# Mutating a nanobody against a CRM domain protein

Our target was a CRM domain-containing protein from Methanomicrobiaceae: MSRRELNKELNELKATVWIGKNGIGESTVEEIKRQIKDSGTIKIKWLRSTDVNPEDIADKTGSTLVQTRGRTMVLQKRKK

The starting binder was this nanobody: QVQLVESGGGLVQAGGSLRLSCAASGSIDRIVGMGWYRQAPGKERELVAAIIIGLGKTYYADSVKGRFTISRDNAKNTVYLQMNSLKPEDTAVYYCAAIDLLRNKDYWGQGTQVTVSS

In silico complex, binder last:
């Protein structure tokens, strides 16, 4: 499997968290943590008007950033 | 910096089984895909099986479907290849590979020899 094929598979994931105009709050951070615990890997999307730092969100949620594309990111459950 | 160490190769009679292991260590958090490739003398390296770690989705070459199974142990950061119903045509050096998409980096092990005799 090439990096191109892997990217395609991640691109096909549906976003399950949206970050709106007000940015990321504590309730959204907890929702992300819960989804990662349950699913292992999730996709997050945000509005064009929203300033989002993907690495900061990964840090706040205790997860690992594995892909960014446009206004989407994919977070993966941390290992060890 | 990711290190991959393959083990489990060897000599086996046709129809037999082997289980390959690939232990990953180092900065492995960002690894999103792992898989097995093989290369026989005089042939190009080919994909055998792969897994997307977070999703658990698996892929197989047509030549090994139904005979080989890729699996993963999260606790040990180890990927396995169970090889059943081995044929002489499966003789090759088997390589573990891991993919870090965000850094555009592929990692490879040194390979383990599998030899299937008739």
């Amino acid at each position: 499997m090439s990096r191109r094929e892997l990217n395609k598979e991640l691109n096909e994931l549906k976003a399950t968290v949206w970050i709106g105009k007000n940015g990321i709050g504590e309730s959204t951070v907890e929702e992300i943590k819960r989804q990662i615990k349950d699913s292992g890997t999730i996709k997050i999307k945000w509005l064009r008007s929203t300033d989002v730092n993907p690495e900061d969100i990964a840090d706040k949620t205790g997860s690992t950033l594995v892909q960014t594309r446009g206004r989407t990111m994919v977070l993966q459950k941390r290992k060890k | 910096q990711v290190q991959l160490v393959e083990s489990g190769g060897g000599l086996v009679q046709a129809g037999g089984s082997l289980r390959l292991s690939c232990a990953a260590s180092g900065s492995i958090d960002r690894i999103v895909g792992m898989g097995w490739y093989r290369q026989a003398p005089g042939k190009e390296r080919e994909l055998v099986a792969a897994i997307i770690i977070g999703l658990g989705k698996t892929y197989y070459a047509d030549s090994v479907k139904g005979r080989f199974t890729i699996s993963r142990d999260n606790a040990k950061n180890t990927v396995y290849l169970q090889m059943n119903s081995l044929k002489p045509e499966d003789t090759a050096v088997y390589y573990c590979a891991a993919i870090d998409l965000l850094r555009n980096k592929d990692y490879w092990g040194q390979g383990t020899q599998v030899t299937v005799s008739s």

The site combined the target's N-terminal M1 and S2, a helical face running through R3, L6, N7, E9 and L10, strand residues including T41, T64 to Q67 and Q76, and the tail at R78 and K79. Numbering is sequential along each chain, with no antibody scheme applied. Every structure and binding outcome here came from computation, and none was measured.

## L101I

Computationally, the candidate carrying L101I bound comparably to the starting design, which we kept. In CDR3, leucine had rested against the target's R3, L6, N7 and L10. Isoleucine lost R3 but held the rest, suggesting that either aliphatic shape suited this helical face.

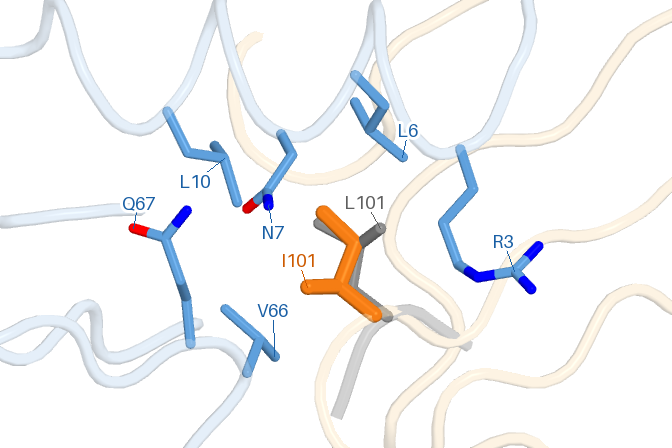
L101I beside target R3, L6, N7 and L10, with the old side chain gray, the new one orange and target residues blue. Throughout, dashed lines are the polar contacts of just the one model drawn; the text follows the consensus of the predictions, so the two can differ.

## G54K+L101Y

Relative to the best design so far, G54K+L101Y greatly weakened the predicted association. CDR2's G54 had only skimmed target S39, G40, T41 and Q76, while L101 lay against the helix. Both mutations added bulk, so crowding was plausible, but without a reliable model of the complex we could blame neither individually.

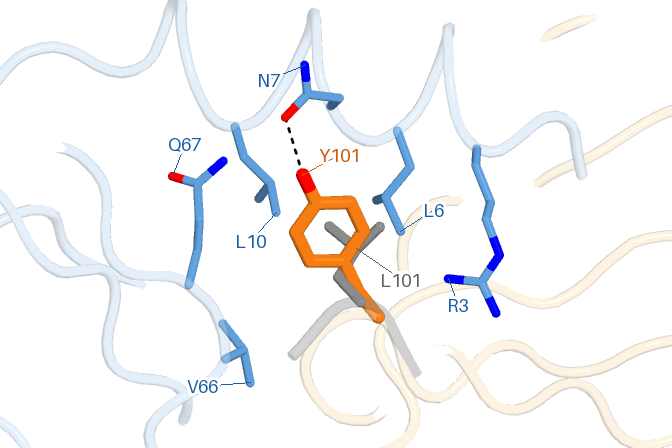
L101Y with target R3, L6, N7, L10, V66 and Q67.

## I99Q

The I99Q candidate showed much better predicted binding and became the best design so far. Glutamine in CDR3 touched target R3 and L6, just as isoleucine had. Elsewhere, binder G54 gained a backbone hydrogen bond to target T41, and binder V32 left target L6. A polar, unbranched side chain may have let the loops settle differently, though the contacts at 99 did not explain the gain.

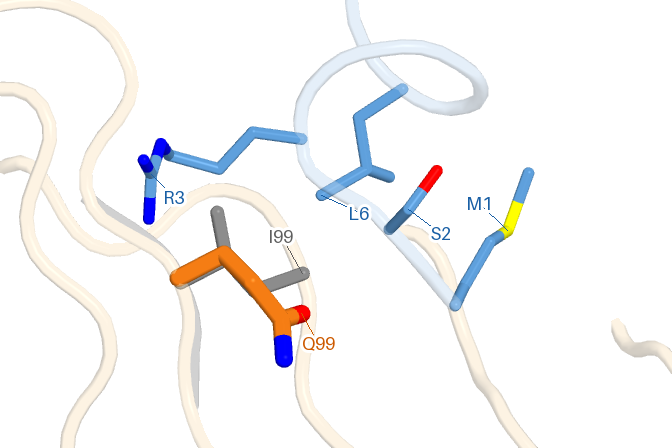
I99Q with target M1, S2, R3 and L6.

## Y59L

So, Y59L versus the best design so far: the candidate was predicted to bind more weakly. This CDR2 tyrosine had touched target M1 and E9 and hydrogen-bonded to E9. Leucine kept only M1. Having no polar group, it could not engage the glutamate, which probably accounted for the loss.

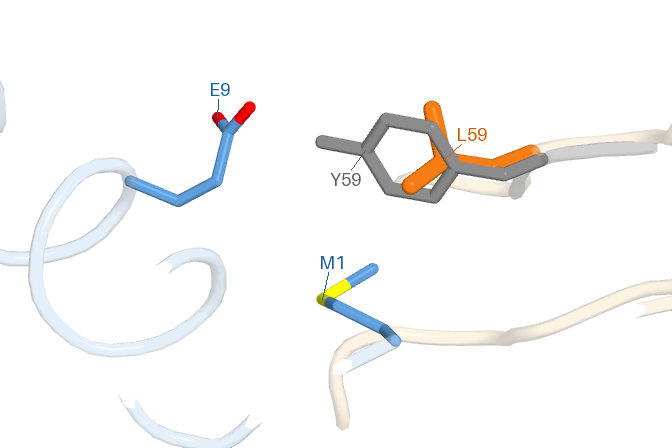
Y59L with target M1 and E9.

## I31L

With I31L, predicted affinity improved, and we carried the mutation forward. Either residue at this CDR1 position hydrogen-bonded to target Q76 through its backbone, but now binder D29 did so too. The side chain's effect was presumably indirect: moving its branch point away from the backbone may have helped the loop lie along the target.

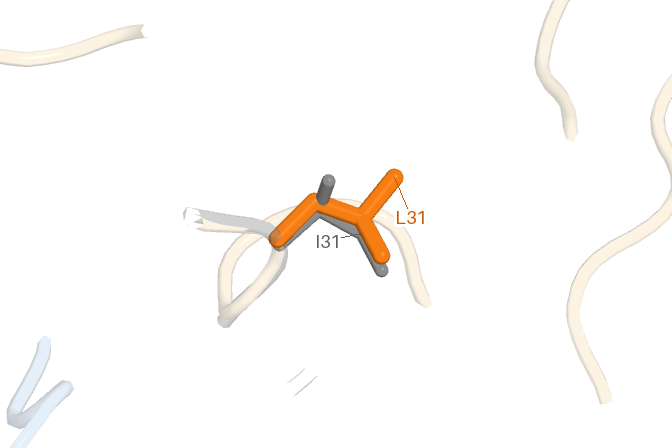
I31L, with no target residue close enough to be drawn.

## Y59R

In the model, Y59R bound about as well as the best design so far, so tyrosine stayed. Arginine preserved the contact with target M1 and traded the hydrogen bond to E9 for a salt bridge to target E5. Taken with the leucine result, this suggested that position 59 benefited from a polar link to either glutamate.

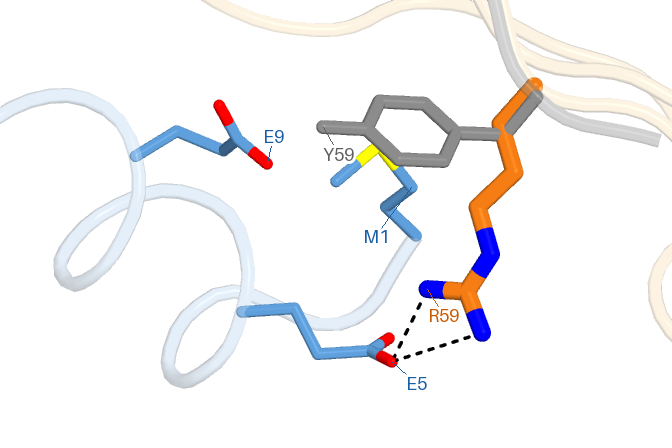
Y59R with target M1, E5 and E9.

## Q99I

Relative to the best design so far, the reversion Q99I sharply weakened the predicted association. Glutamine by now donated a hydrogen bond to the backbone of target M1, which isoleucine could not supply, although it still touched R3 and L6. The bond from binder G54 to target T41 also vanished. Binder V32 returned to target L6 and binder N77 reached target K79, evidently without compensating.

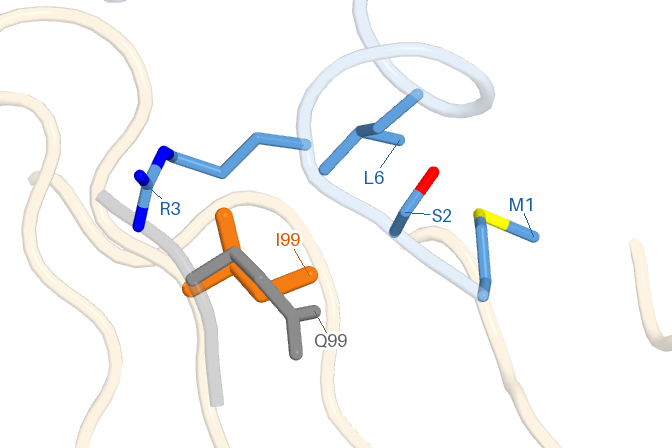
Q99I with target M1, S2, R3 and L6.

## V32L+L102Y

The V32L+L102Y candidate showed much poorer predicted binding. In CDR1, residue 32 shifted from target L10 and V66 to L6 and L10. In CDR3, Y102 kept target L65 and V66, lost Q67 and added a hydrogen bond to E55. Meanwhile, binder L101 lost target L6 and L10, and binder D29 lost its bond to target Q76. The larger side chains may have displaced their neighbours, but this pair could not tell us which mattered.

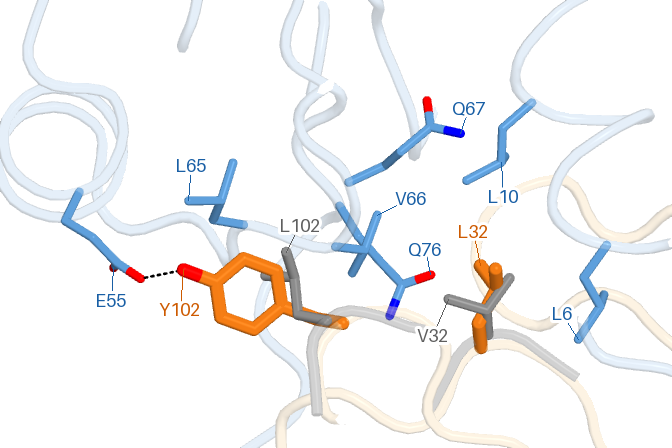
V32L+L102Y with target L6, L10, E55, L65, V66, Q67 and Q76.

## L101F+K105Q

So, L101F+K105Q versus the best design so far: predicted binding was far weaker, and no dependable binding geometry emerged. L101 had been well engaged with the target helix, whereas its CDR3 neighbour K105 only grazed target R3. A second failure involving an aromatic at 101 hinted at limited room, although both had come with another mutation.

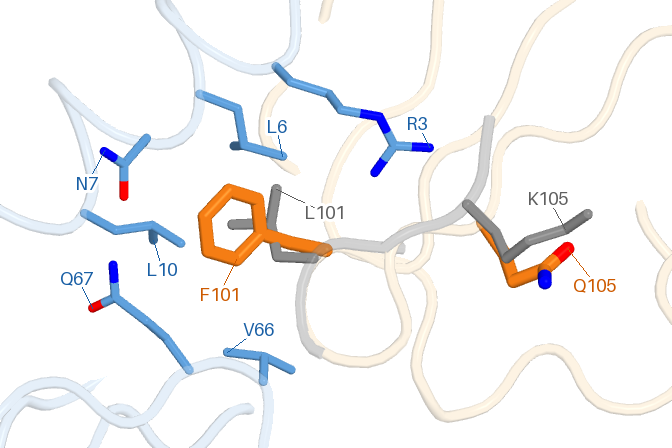
L101F+K105Q with target R3, L6, N7, L10, V66 and Q67.

## T58R+N104R

With T58R+N104R, computed affinity improved, giving a new best design so far. Position 58 in CDR2 had no stable target contact before or after, and position 104 in CDR3 still just brushed target R3. Farther away, binder D29 gained contact with target R78 and a hydrogen bond to the K79 backbone, while binder L102 lost target Q67. The arginines' own contacts did not explain the improvement, and neither could be credited alone.

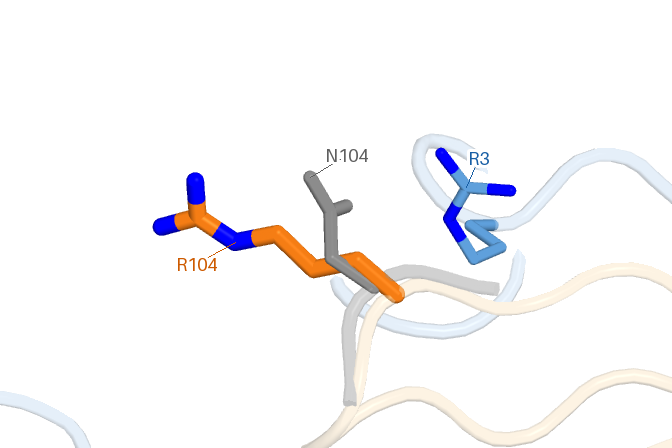
N104R with target R3.

## L31V

Computationally, L31V bound less favorably than the best design so far. The backbone bond to target Q76 survived, but binder D29 lost its hold on target R78 and K79. Valine, like isoleucine, branches close to the backbone, and both fared worse than leucine. That supported the idea that residue 31 shaped how CDR1 met the target's tail.

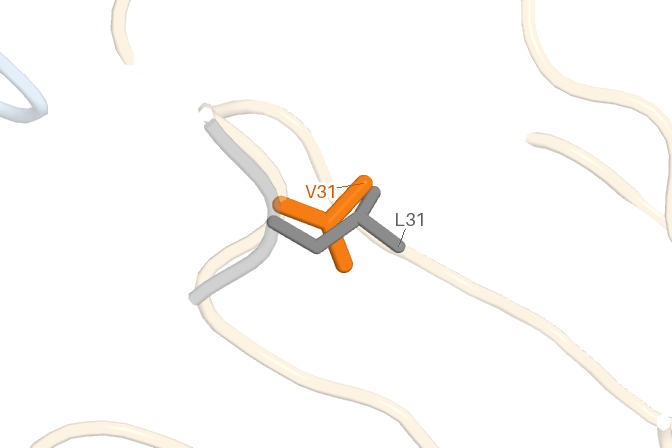
L31V, with no target residue near enough to appear.

## L55I

Relative to the best design so far, L55I left the predicted association essentially unaltered, and we kept leucine. This CDR2 residue had spanned target L13 and T41, whereas isoleucine touched only L13. The hydrophobic contact with L13 seemed sufficient.

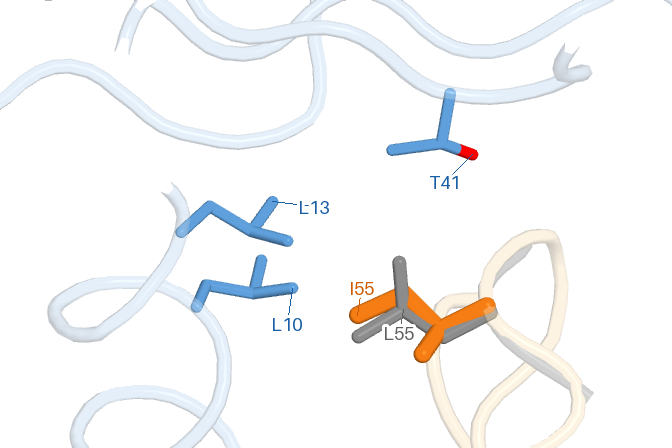
L55I with target L10, L13 and T41.

## R30W

The R30W candidate showed roughly unchanged predicted binding and was not adopted. In CDR1, arginine had leaned on target T64 and hydrogen-bonded to the L65 backbone. Tryptophan retained only the T64 contact. Perhaps its broad ring made up for the bond; either way, the positive charge appeared dispensable.

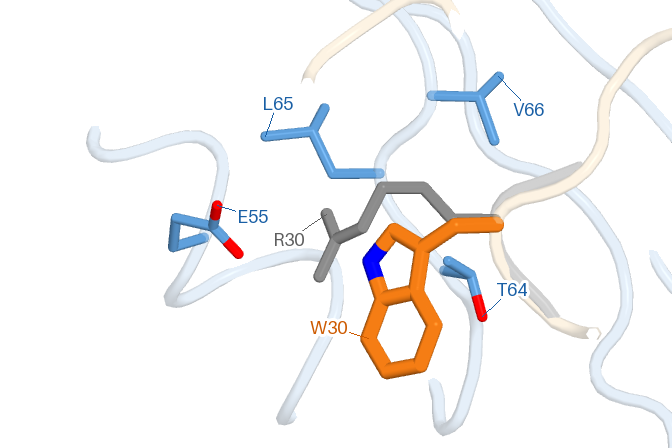
R30W with target E55, T64, L65 and V66.

## Q99L

So, Q99L versus the best design so far: the candidate was predicted to bind far more weakly. Leucine touched target S2 and R3 but lost L6 and the hydrogen bond to M1. Binder D106 lost its nonpolar contact with target R3, and new contacts from binder V32, L101 and L102 brought no rescue. Two aliphatic residues had now fallen well short of glutamine, pointing to the value of its amide.

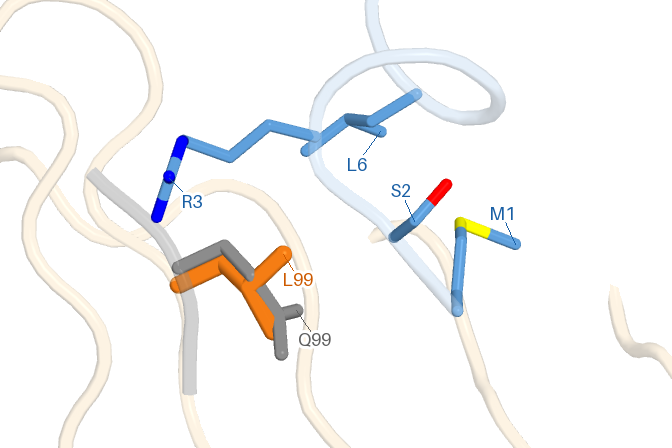
Q99L with target M1, S2, R3 and L6.

## I52Y+L101T

With I52Y+L101T, predicted affinity fell steeply, and the complex could not be modelled with certainty. CDR2's I52 had covered target L6 and E9, and L101 had also met L6. Tyrosine may have been too large, or threonine too small and polar, but the two effects were inseparable.

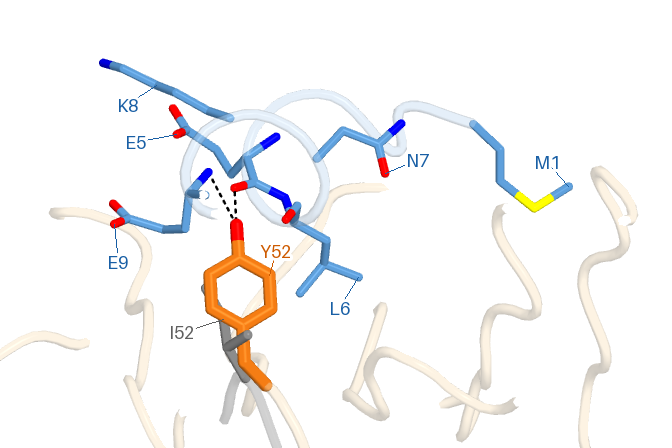
I52Y with target M1, E5, L6, N7, K8 and E9.

## D106S

In the model, D106S bound less favorably than the best design so far. This CDR3 aspartate had lain against target R3 and formed a salt bridge with it. Serine offered only a hydrogen bond, probably a poor substitute for pairing charges. Binder D29 also lost target T64, Q76 and R78, although binder G54 picked up target Q76 and binder L102 regained target Q67.

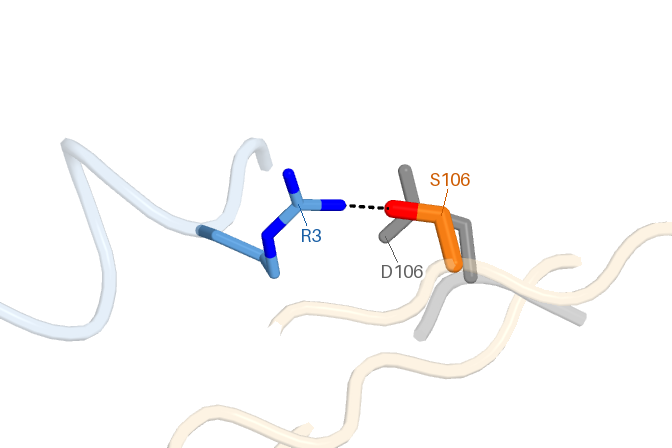
D106S with target R3.

## V32L

Relative to the best design so far, V32L alone greatly weakened the predicted association. Leucine again exchanged target V66 for L6 while keeping L10. Binder L101 gained target Q67, but binder D29 lost target T64, Q76 and R78. One extra carbon apparently sufficed to unseat part of CDR1. V32L could therefore explain the earlier V32L+L102Y result, leaving the effect of L102Y unresolved.

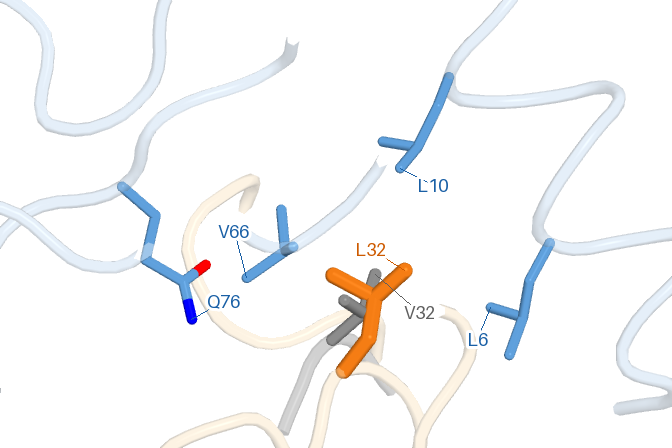
V32L with target L6, L10, V66 and Q76.

## The resulting design

The best design overall carried I31L+T58R+I99Q+N104R. It had a confidently modelled interface and was predicted to bind far better than the start.

Its sequence was: QVQLVESGGGLVQAGGSLRLSCAASGSIDRLVGMGWYRQAPGKERELVAAIIIGLGKRYYADSVKGRFTISRDNAKNTVYLQMNSLKPEDTAVYYCAAQDLLRRKDYWGQGTQVTVSS

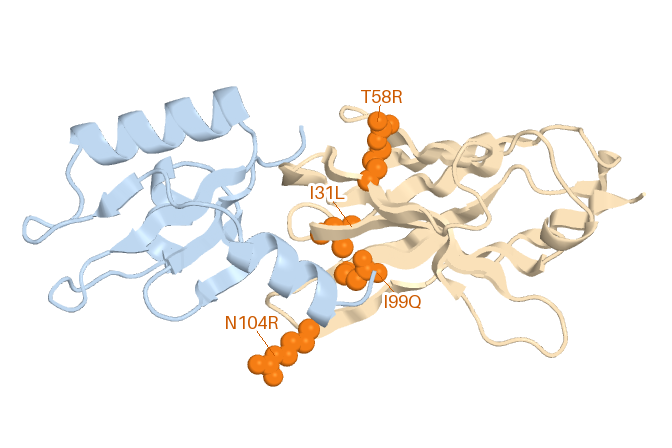
The whole final complex, with the target pale blue, the binder pale orange and side chains that differ from the start as orange spheres.

## What this target wants

At the target's N-terminus, the predictions favored polar partners: glutamine at binder 99 for the M1 backbone, and aspartate at 106 for R3. Binder 59 did best with tyrosine or arginine reaching a target glutamate. Binder Y37, L47 and A50 also surrounded M1, and binder K57 paired with target E9, though these went untested.

Along the target's helix, the favored designs had modest aliphatic side chains: valine at binder 32, isoleucine at 52, and leucine or isoleucine at 55 and 101. Toward the strands and tail, they had leucine at binder 31, with binder D29 reaching target T64, Q76, R78 and K79. Binder 30 accepted arginine or tryptophan, and the arginines at 58 and 104 were supported only as a pair.

The predictions argued against aliphatic residues at binder 99, leucine at 32 or 59, valine or isoleucine at 31, and serine at 106. Aromatics or threonine at 101, lysine at 54 and tyrosine at 52 also deserved caution, although each had fared badly only alongside a second mutation.